# Design review: a nanobody against a Cohaesibacter FluMu domain protein

The starting design is a 119-residue nanobody (VHH) against the Mu-like prophage FluMu N-terminal domain-containing protein from Cohaesibacter. Every structure and effect described here comes from prediction, and none is measured.

Target sequence: MTDKKTYPVLSAVRHNGTLYKPDDPEHDSITLTEKEANQLLKLKVIGEPAHEDTDEATGSEPSLSDEERKRVIINVLPQLKSDTDLTKAGEPKVSVIEKLVGFDVSADEVKAIWADVQAQSAALKVDPQSE

Starting nanobody: QVQLVESGGGVVQPGRSLRLSCAASGFGGYYPYQGWYRQAPGKQRELVAYILVAAGFTRYADSVKGRFTISRDNSKNTMYLQMNSLKPEDTAVYYCARSHNMYSYRVYWGQGTQVTVSS

Numbering runs sequentially along each chain and follows no antibody scheme.

The binder's CDR2 lies against a helical surface: Leu52, Ala55 and Phe57 gather around target Val72, and Arg59 forms a salt bridge with target Glu68. In CDR3, Met102 rests on target Pro62, Leu64 and Phe103, while Arg106 pairs with target Asp28. CDR1 touches target Pro62, Lys99 and Gly102, and the framework meets target Ala57.

## A54G

On a quick computational pass, A54G seems to hurt binding. In the reference, initially the starting design, Ala54 of CDR2 sits against target Leu100 and hydrogen-bonds through its backbone to target Gln79. The mutant cannot be placed reliably, so its contacts are unknown. Glycine removes the methyl group and loosens the backbone, either of which could explain the loss. Ala54 stays.

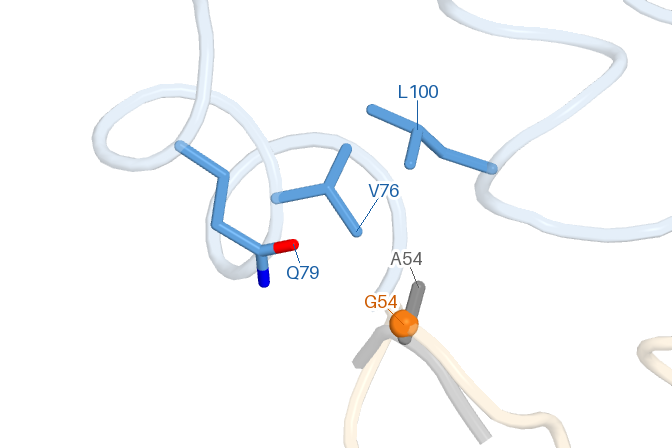
A54G laid onto the earlier pose near target Val76, Gln79 and Leu100, with the old side chain gray, the new residue orange and target residues blue. Dashes in these pictures mark polar contacts in a single prediction; only those that persist from model to model count as bonds in the text.

## N101R

Checked in silico, N101R looks like a large upgrade. Asn101 in CDR3 touches only target Gly102. In a shifted pose, arginine forms a salt bridge with target Asp104, lies against target Phe103, and hydrogen-bonds to target Thr6 and the backbone of target Glu98. Its length and positive charge probably suit this acidic spot better than a short, neutral amide. The mutant becomes the reference.

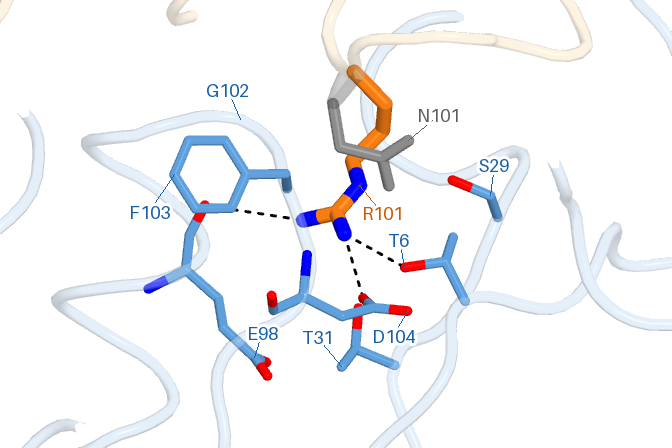
N101R among target Thr6, Glu98, Gly102, Phe103 and Asp104.

## M102L + Y108W

For M102L + Y108W, both in CDR3, predicted binding is steady. Leucine keeps methionine's contact with target Leu64 and its backbone hydrogen bond to target Gly102, but loses target Phe103. The pose moves, and Trp108 meets target Pro8 and Ala50 where tyrosine met target Pro25. Another aliphatic side chain appears tolerable at binder position 102, although the mutations could offset each other. Neither is kept.

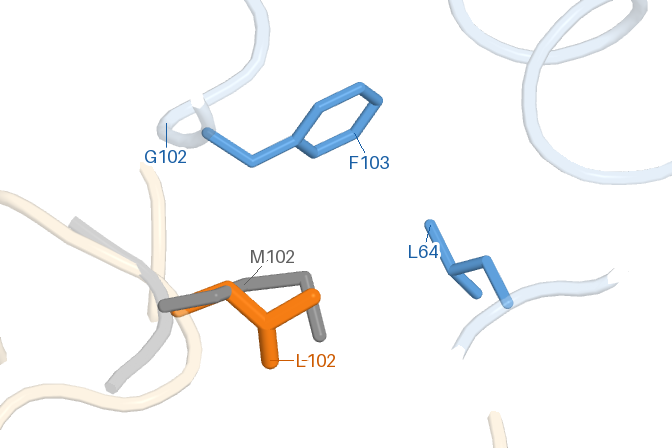
M102L beside target Leu64, Gly102 and Phe103, with the old binder laid onto the new pose.

## G28T + H100K

With G28T + H100K, the binder is expected to bind more strongly. Gly28 in CDR1 grazes target Glu26, whereas threonine finds no consistent partner. His100 in CDR3 hydrogen-bonds to the backbones of target Pro25 and Glu26, whereas lysine only brushes target Pro25 and Gly102. These contacts do not explain the gain. Added positive charge may suit the acidic surroundings, but neither mutation is tested alone. Both enter the reference.

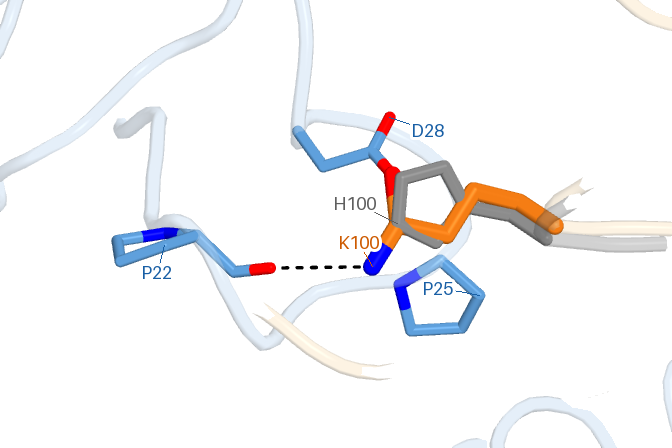
H100K near target Pro22, Pro25 and Asp28, with the old binder laid onto the new pose.

## M102G

The next mutant, M102G, is predicted to be a far looser binder than the reference. Met102 nestles against target Leu64 and Phe103 and shares a backbone hydrogen bond with target Gly102. The binder's new glycine holds none of these contacts, and the pose changes. Since glycine could make the same backbone bond, the side chain probably serves to hold the loop in place. Met102 stays.

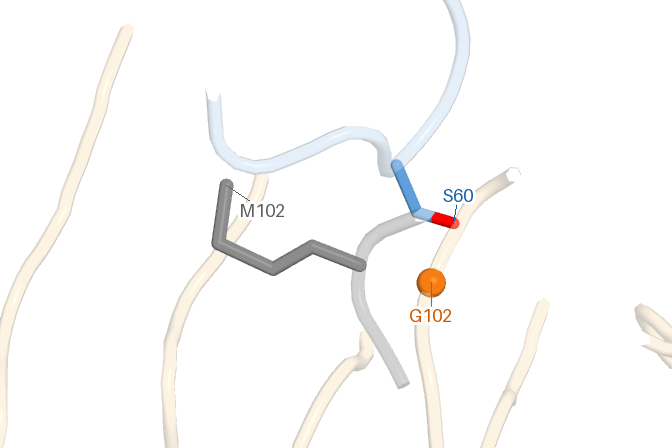
M102G near target Ser60, with the old binder overlaid on the new pose.

## Y103P

A first look at Y103P predicts weaker binding. Tyr103 in CDR3 leans on target Gly59, while proline has no lasting contact. Proline removes both the aromatic ring and the backbone NH, and it restricts the loop's shape, so several causes are plausible. The mutation is dropped.

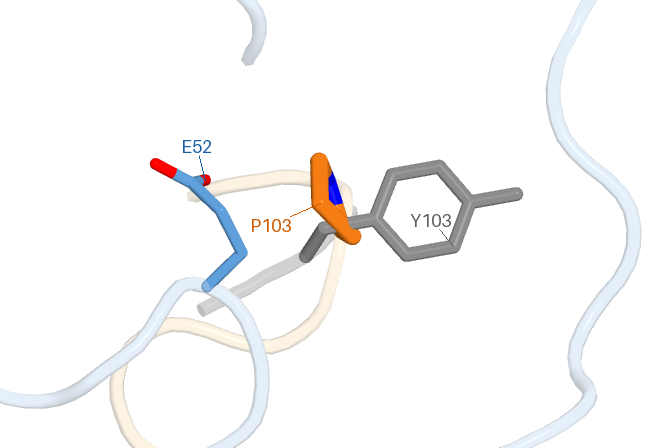
Y103P with target Glu52, the old binder overlaid on the new pose.

## F57Y

Modelled against the reference, F57Y looks like a downgrade. Phe57 in CDR2 lies across target Leu64, Glu68 and Val72. Tyrosine keeps the hydrophobic partners and trades packing on target Glu68 for a hydrogen bond to it. That bond may not repay the cost of taking a hydroxyl out of water. Phe57 is retained.

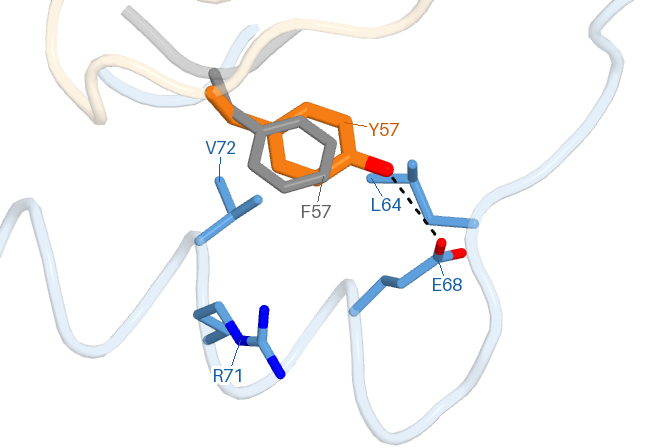
F57Y against target Leu64, Glu68, Arg71 and Val72.

## T28L

For T28L, computed binding is about the same. Neither threonine nor leucine at this CDR1 position engages the target consistently in these poses, which fits the indifference to a larger, less polar side chain. The reference keeps Thr28.

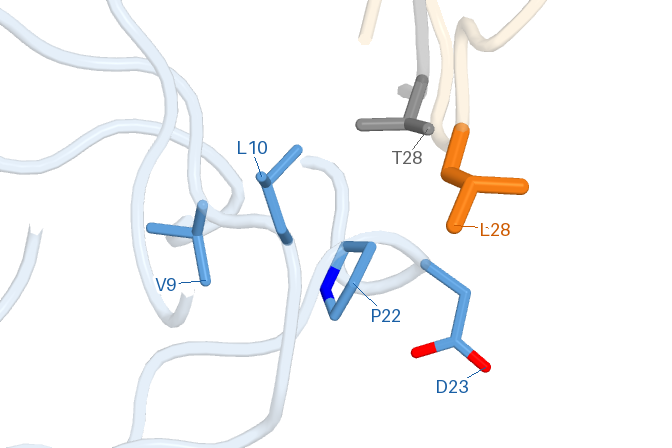
T28L near target Val9, Leu10, Pro22 and Asp23.

## M102P

If the binder carries M102P, it is expected to bind far less strongly. The mutant has no dependable pose, so the explanation rests on chemistry. Proline cannot donate a backbone hydrogen bond, which may disrupt pairing with target Gly102, and it lacks methionine's reach toward target Leu64 and Phe103. The reference is unchanged.

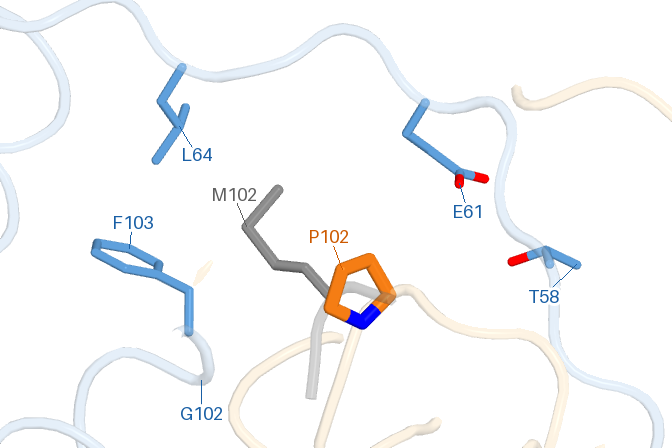
M102P laid onto the earlier pose, with target Thr58, Glu61, Leu64, Gly102 and Phe103.

## R106N

R106N yields a predicted tighter binder than the reference. Arg106 in CDR3 has by now lost its starting salt bridge and has no stable partner. Asparagine only skims target Ala50, His51 and Glu52, but the pose shifts: binder Tyr33 settles on target Thr58 and Gly59, binder Arg59 bonds to the backbone of target Pro62, and binder Tyr30 leaves target Lys99. The benefit is probably indirect, arising from this reseating. The mutant becomes the reference.

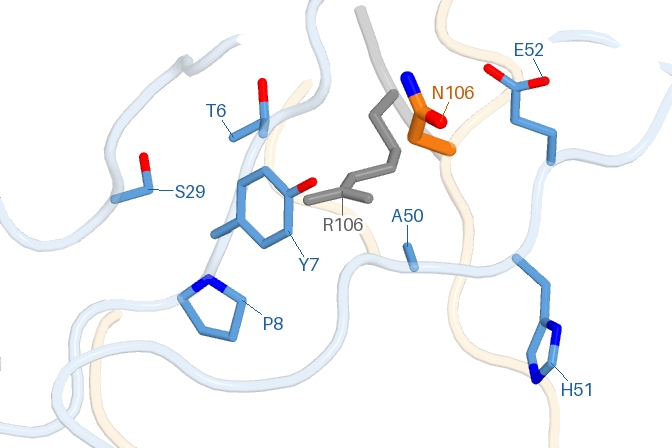
R106N near target Pro8, Ala50, His51 and Glu52.

## Y108I

A quick prediction for Y108I suggests it is binding-neutral. Tyr108 hydrogen-bonds to the backbone of target Glu48 and touches target Pro49 and Ala50. Isoleucine maintains none of this, while binder Phe57 picks up target Arg71. The tyrosine's contacts apparently contribute little or are easily compensated. Tyr108 remains.

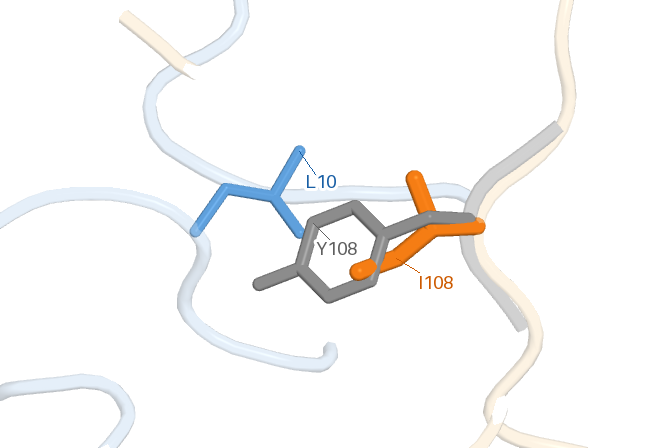
Y108I with target Leu10, the old binder laid onto the new pose.

## R101N

Checked in silico, the reversion R101N looks like a large downgrade. Asparagine keeps only the contact with target Gly102, giving up arginine's salt bridge to target Asp104, its packing on target Phe103 and its backbone bond to target Thr58. The pose also moves. Arginine is thus strongly favored in two backgrounds, with the salt bridge and aromatic contact common to both, and it stays.

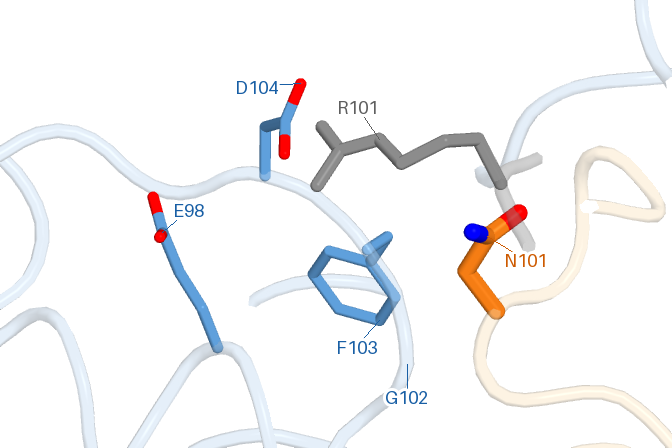
R101N beside target Glu98, Gly102, Phe103 and Asp104.

## Y33I

For Y33I, predicted binding is lower. Tyr33 in CDR1 covers target Thr58 and Gly59 and hydrogen-bonds to the latter's backbone. Isoleucine touches target Gly102 instead, and binder Arg59, Arg101 and Met102 each lose a contact with the target's Thr58–Pro62 stretch. The tyrosine may help hold that loop against the binder. The mutation is not kept.

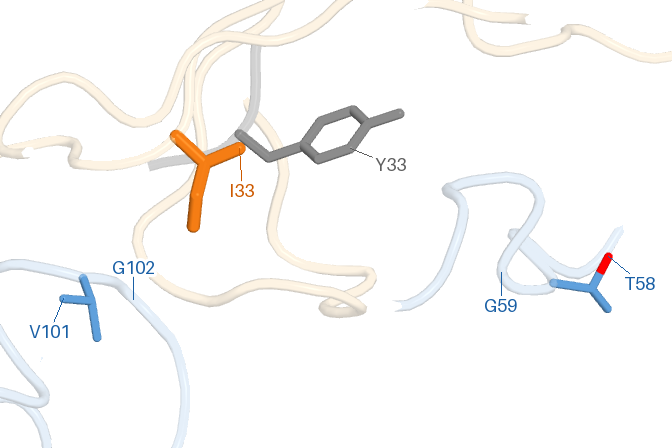
Y33I among target Thr58, Gly59, Val101 and Gly102.

## Y30Q + Y33T

With Y30Q + Y33T in CDR1, the binder is expected to bind less strongly. Tyr30 rests on target Leu100, bonds to its backbone, and uses its own backbone to bond to target Asp28. Glutamine merely grazes target Lys99 and Leu100. In the altered pose, Thr33 brushes target Glu61 and no longer covers target Thr58 and Gly59. Losing aromatic surface is a plausible cause, though each mutation's share is unknown. Both tyrosines stay.

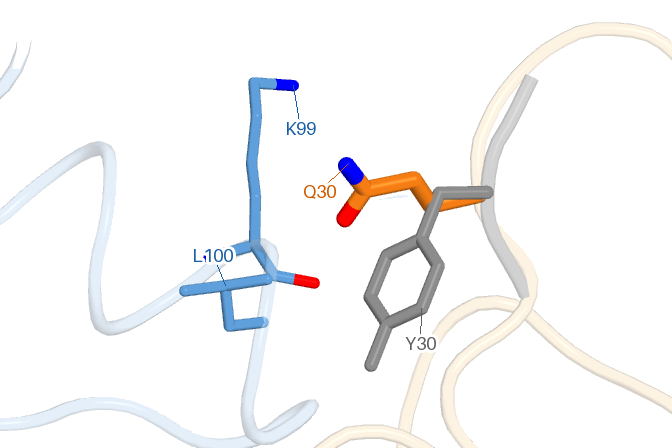
Y30Q near target Lys99 and Leu100, with the old binder laid onto the new pose.

## Y30L + M102H

The mutant Y30L + M102H is modelled as a far looser binder than the reference. Leu30 loses tyrosine's hydrogen bonds and makes only glancing contacts. His102 keeps methionine's contacts with target Leu64, Gly102 and Phi103, but not target Gly59. The pose shifts, and binder Tyr33 and Arg101 let go of target Thr58. The loss could reflect the missing tyrosine, a polar ring on a hydrophobic patch, or both. Neither mutation is carried forward.

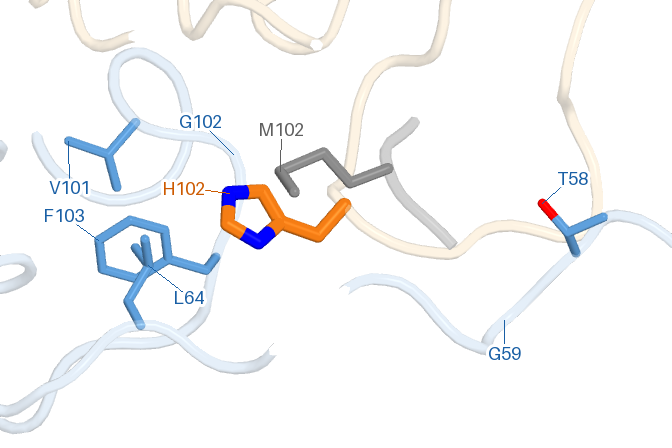
M102H among target Thr58, Gly59, Leu64, Gly102 and Phe103.

## Y31W + Y105W

On a quick computational pass, Y31W + Y105W seems to hurt binding badly. Tyr31 in CDR1 scarcely reaches target Pro8, and tryptophan there has no regular partner. Tyr105 in CDR3 pairs backbones with target Asp53 and lies along target Asp53, Thr54, Glu56 and Ala57, whereas Trp105 meets only target Ala50 in a changed pose. The bulkier ring may fit that loop poorly, but its effect is not isolated. The reference stands.

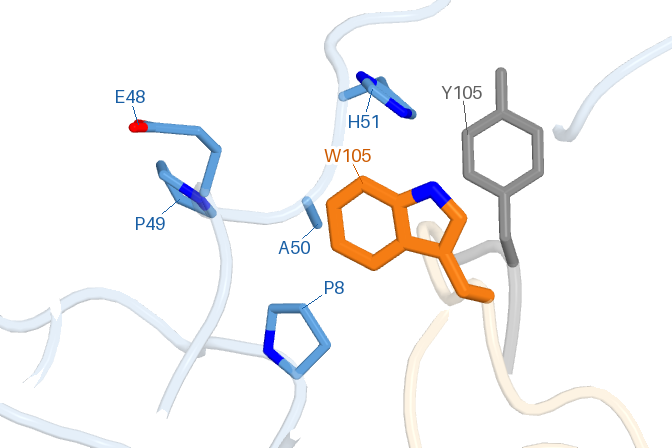
Y105W near target Pro8, Glu48, Pro49, Ala50 and His51, with the old binder overlaid on the new pose.

## Y50M

In silico, Y50M looks like a large downgrade. Tyr50 in CDR2 only lightly touches target Gly59 and Leu64, and methionine holds no contact, so direct packing hardly explains the size of the loss. As the pose shifts, binder Tyr33 and Arg101 lose their hold on target Thr58, suggesting that the ring supports neighboring contacts. Tyr50 stays.

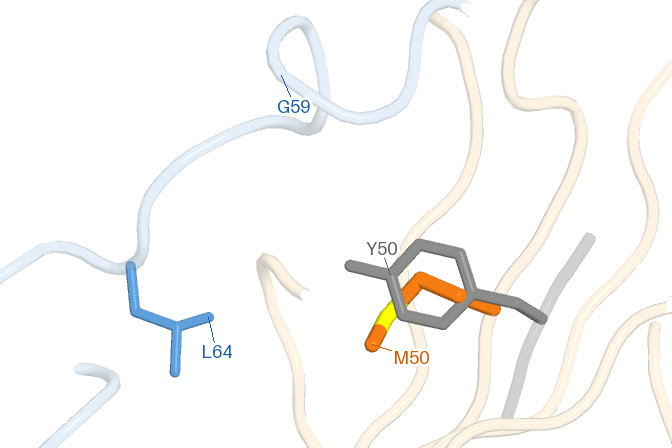
Y50M beside target Gly59 and Leu64.

## G28T + H100K + N101R + R106N

The best design in this series carries G28T + H100K + N101R + R106N. It ranks far above the start in predicted binding, and its interface is modelled with moderate confidence.

Final nanobody: QVQLVESGGGVVQPGRSLRLSCAASGFTGYYPYQGWYRQAPGKQRELVAYILVAAGFTRYADSVKGRFTISRDNSKNTMYLQMNSLKPEDTAVYYCARSKRMYSYNVYWGQGTQVTVSS

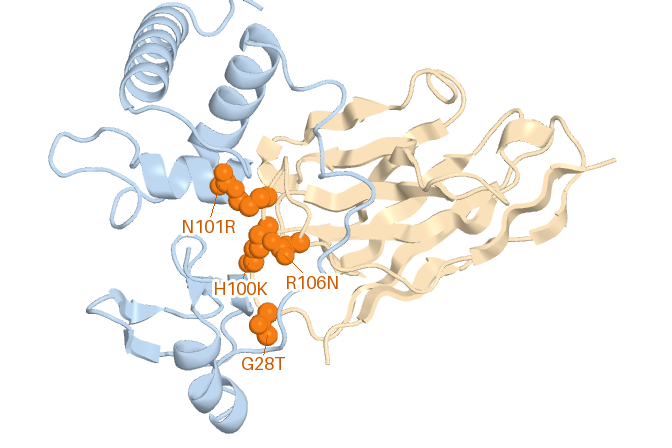
The whole final complex, with the target pale blue, the binder pale orange and side chains that differ from the start as orange spheres.

## What this target wants from a binder

The predictions favor a CDR3 anchored by Arg101, whose long, positive side chain reaches target Asp104, and by Met102, a flexible hydrophobic residue against target Leu64 and Phe103. Leucine may substitute for the methionine, but glycine and proline are strongly disfavored.

Along the target loop from Asp53 to Leu64, they favor tyrosines at binder positions 33, 50 and 103. Binder Tyr105 on that loop and Tyr30 on target Leu100 also look worth keeping, though that evidence comes from paired mutations. On the helices, binder Ala54 is preferred to glycine and Phe57 to tyrosine.

Asparagine outranks arginine at binder position 106, and Thr28 and Lys100 are favored as a pair, with the lysine forming a salt bridge to target Asp28 in the final model. Binder positions 28 and 108 tolerate the substitutions tried. The main things to avoid are shortening Arg101, putting glycine or proline in place of Met102, and treating a residue such as binder Tyr50 as expendable because it makes little direct contact.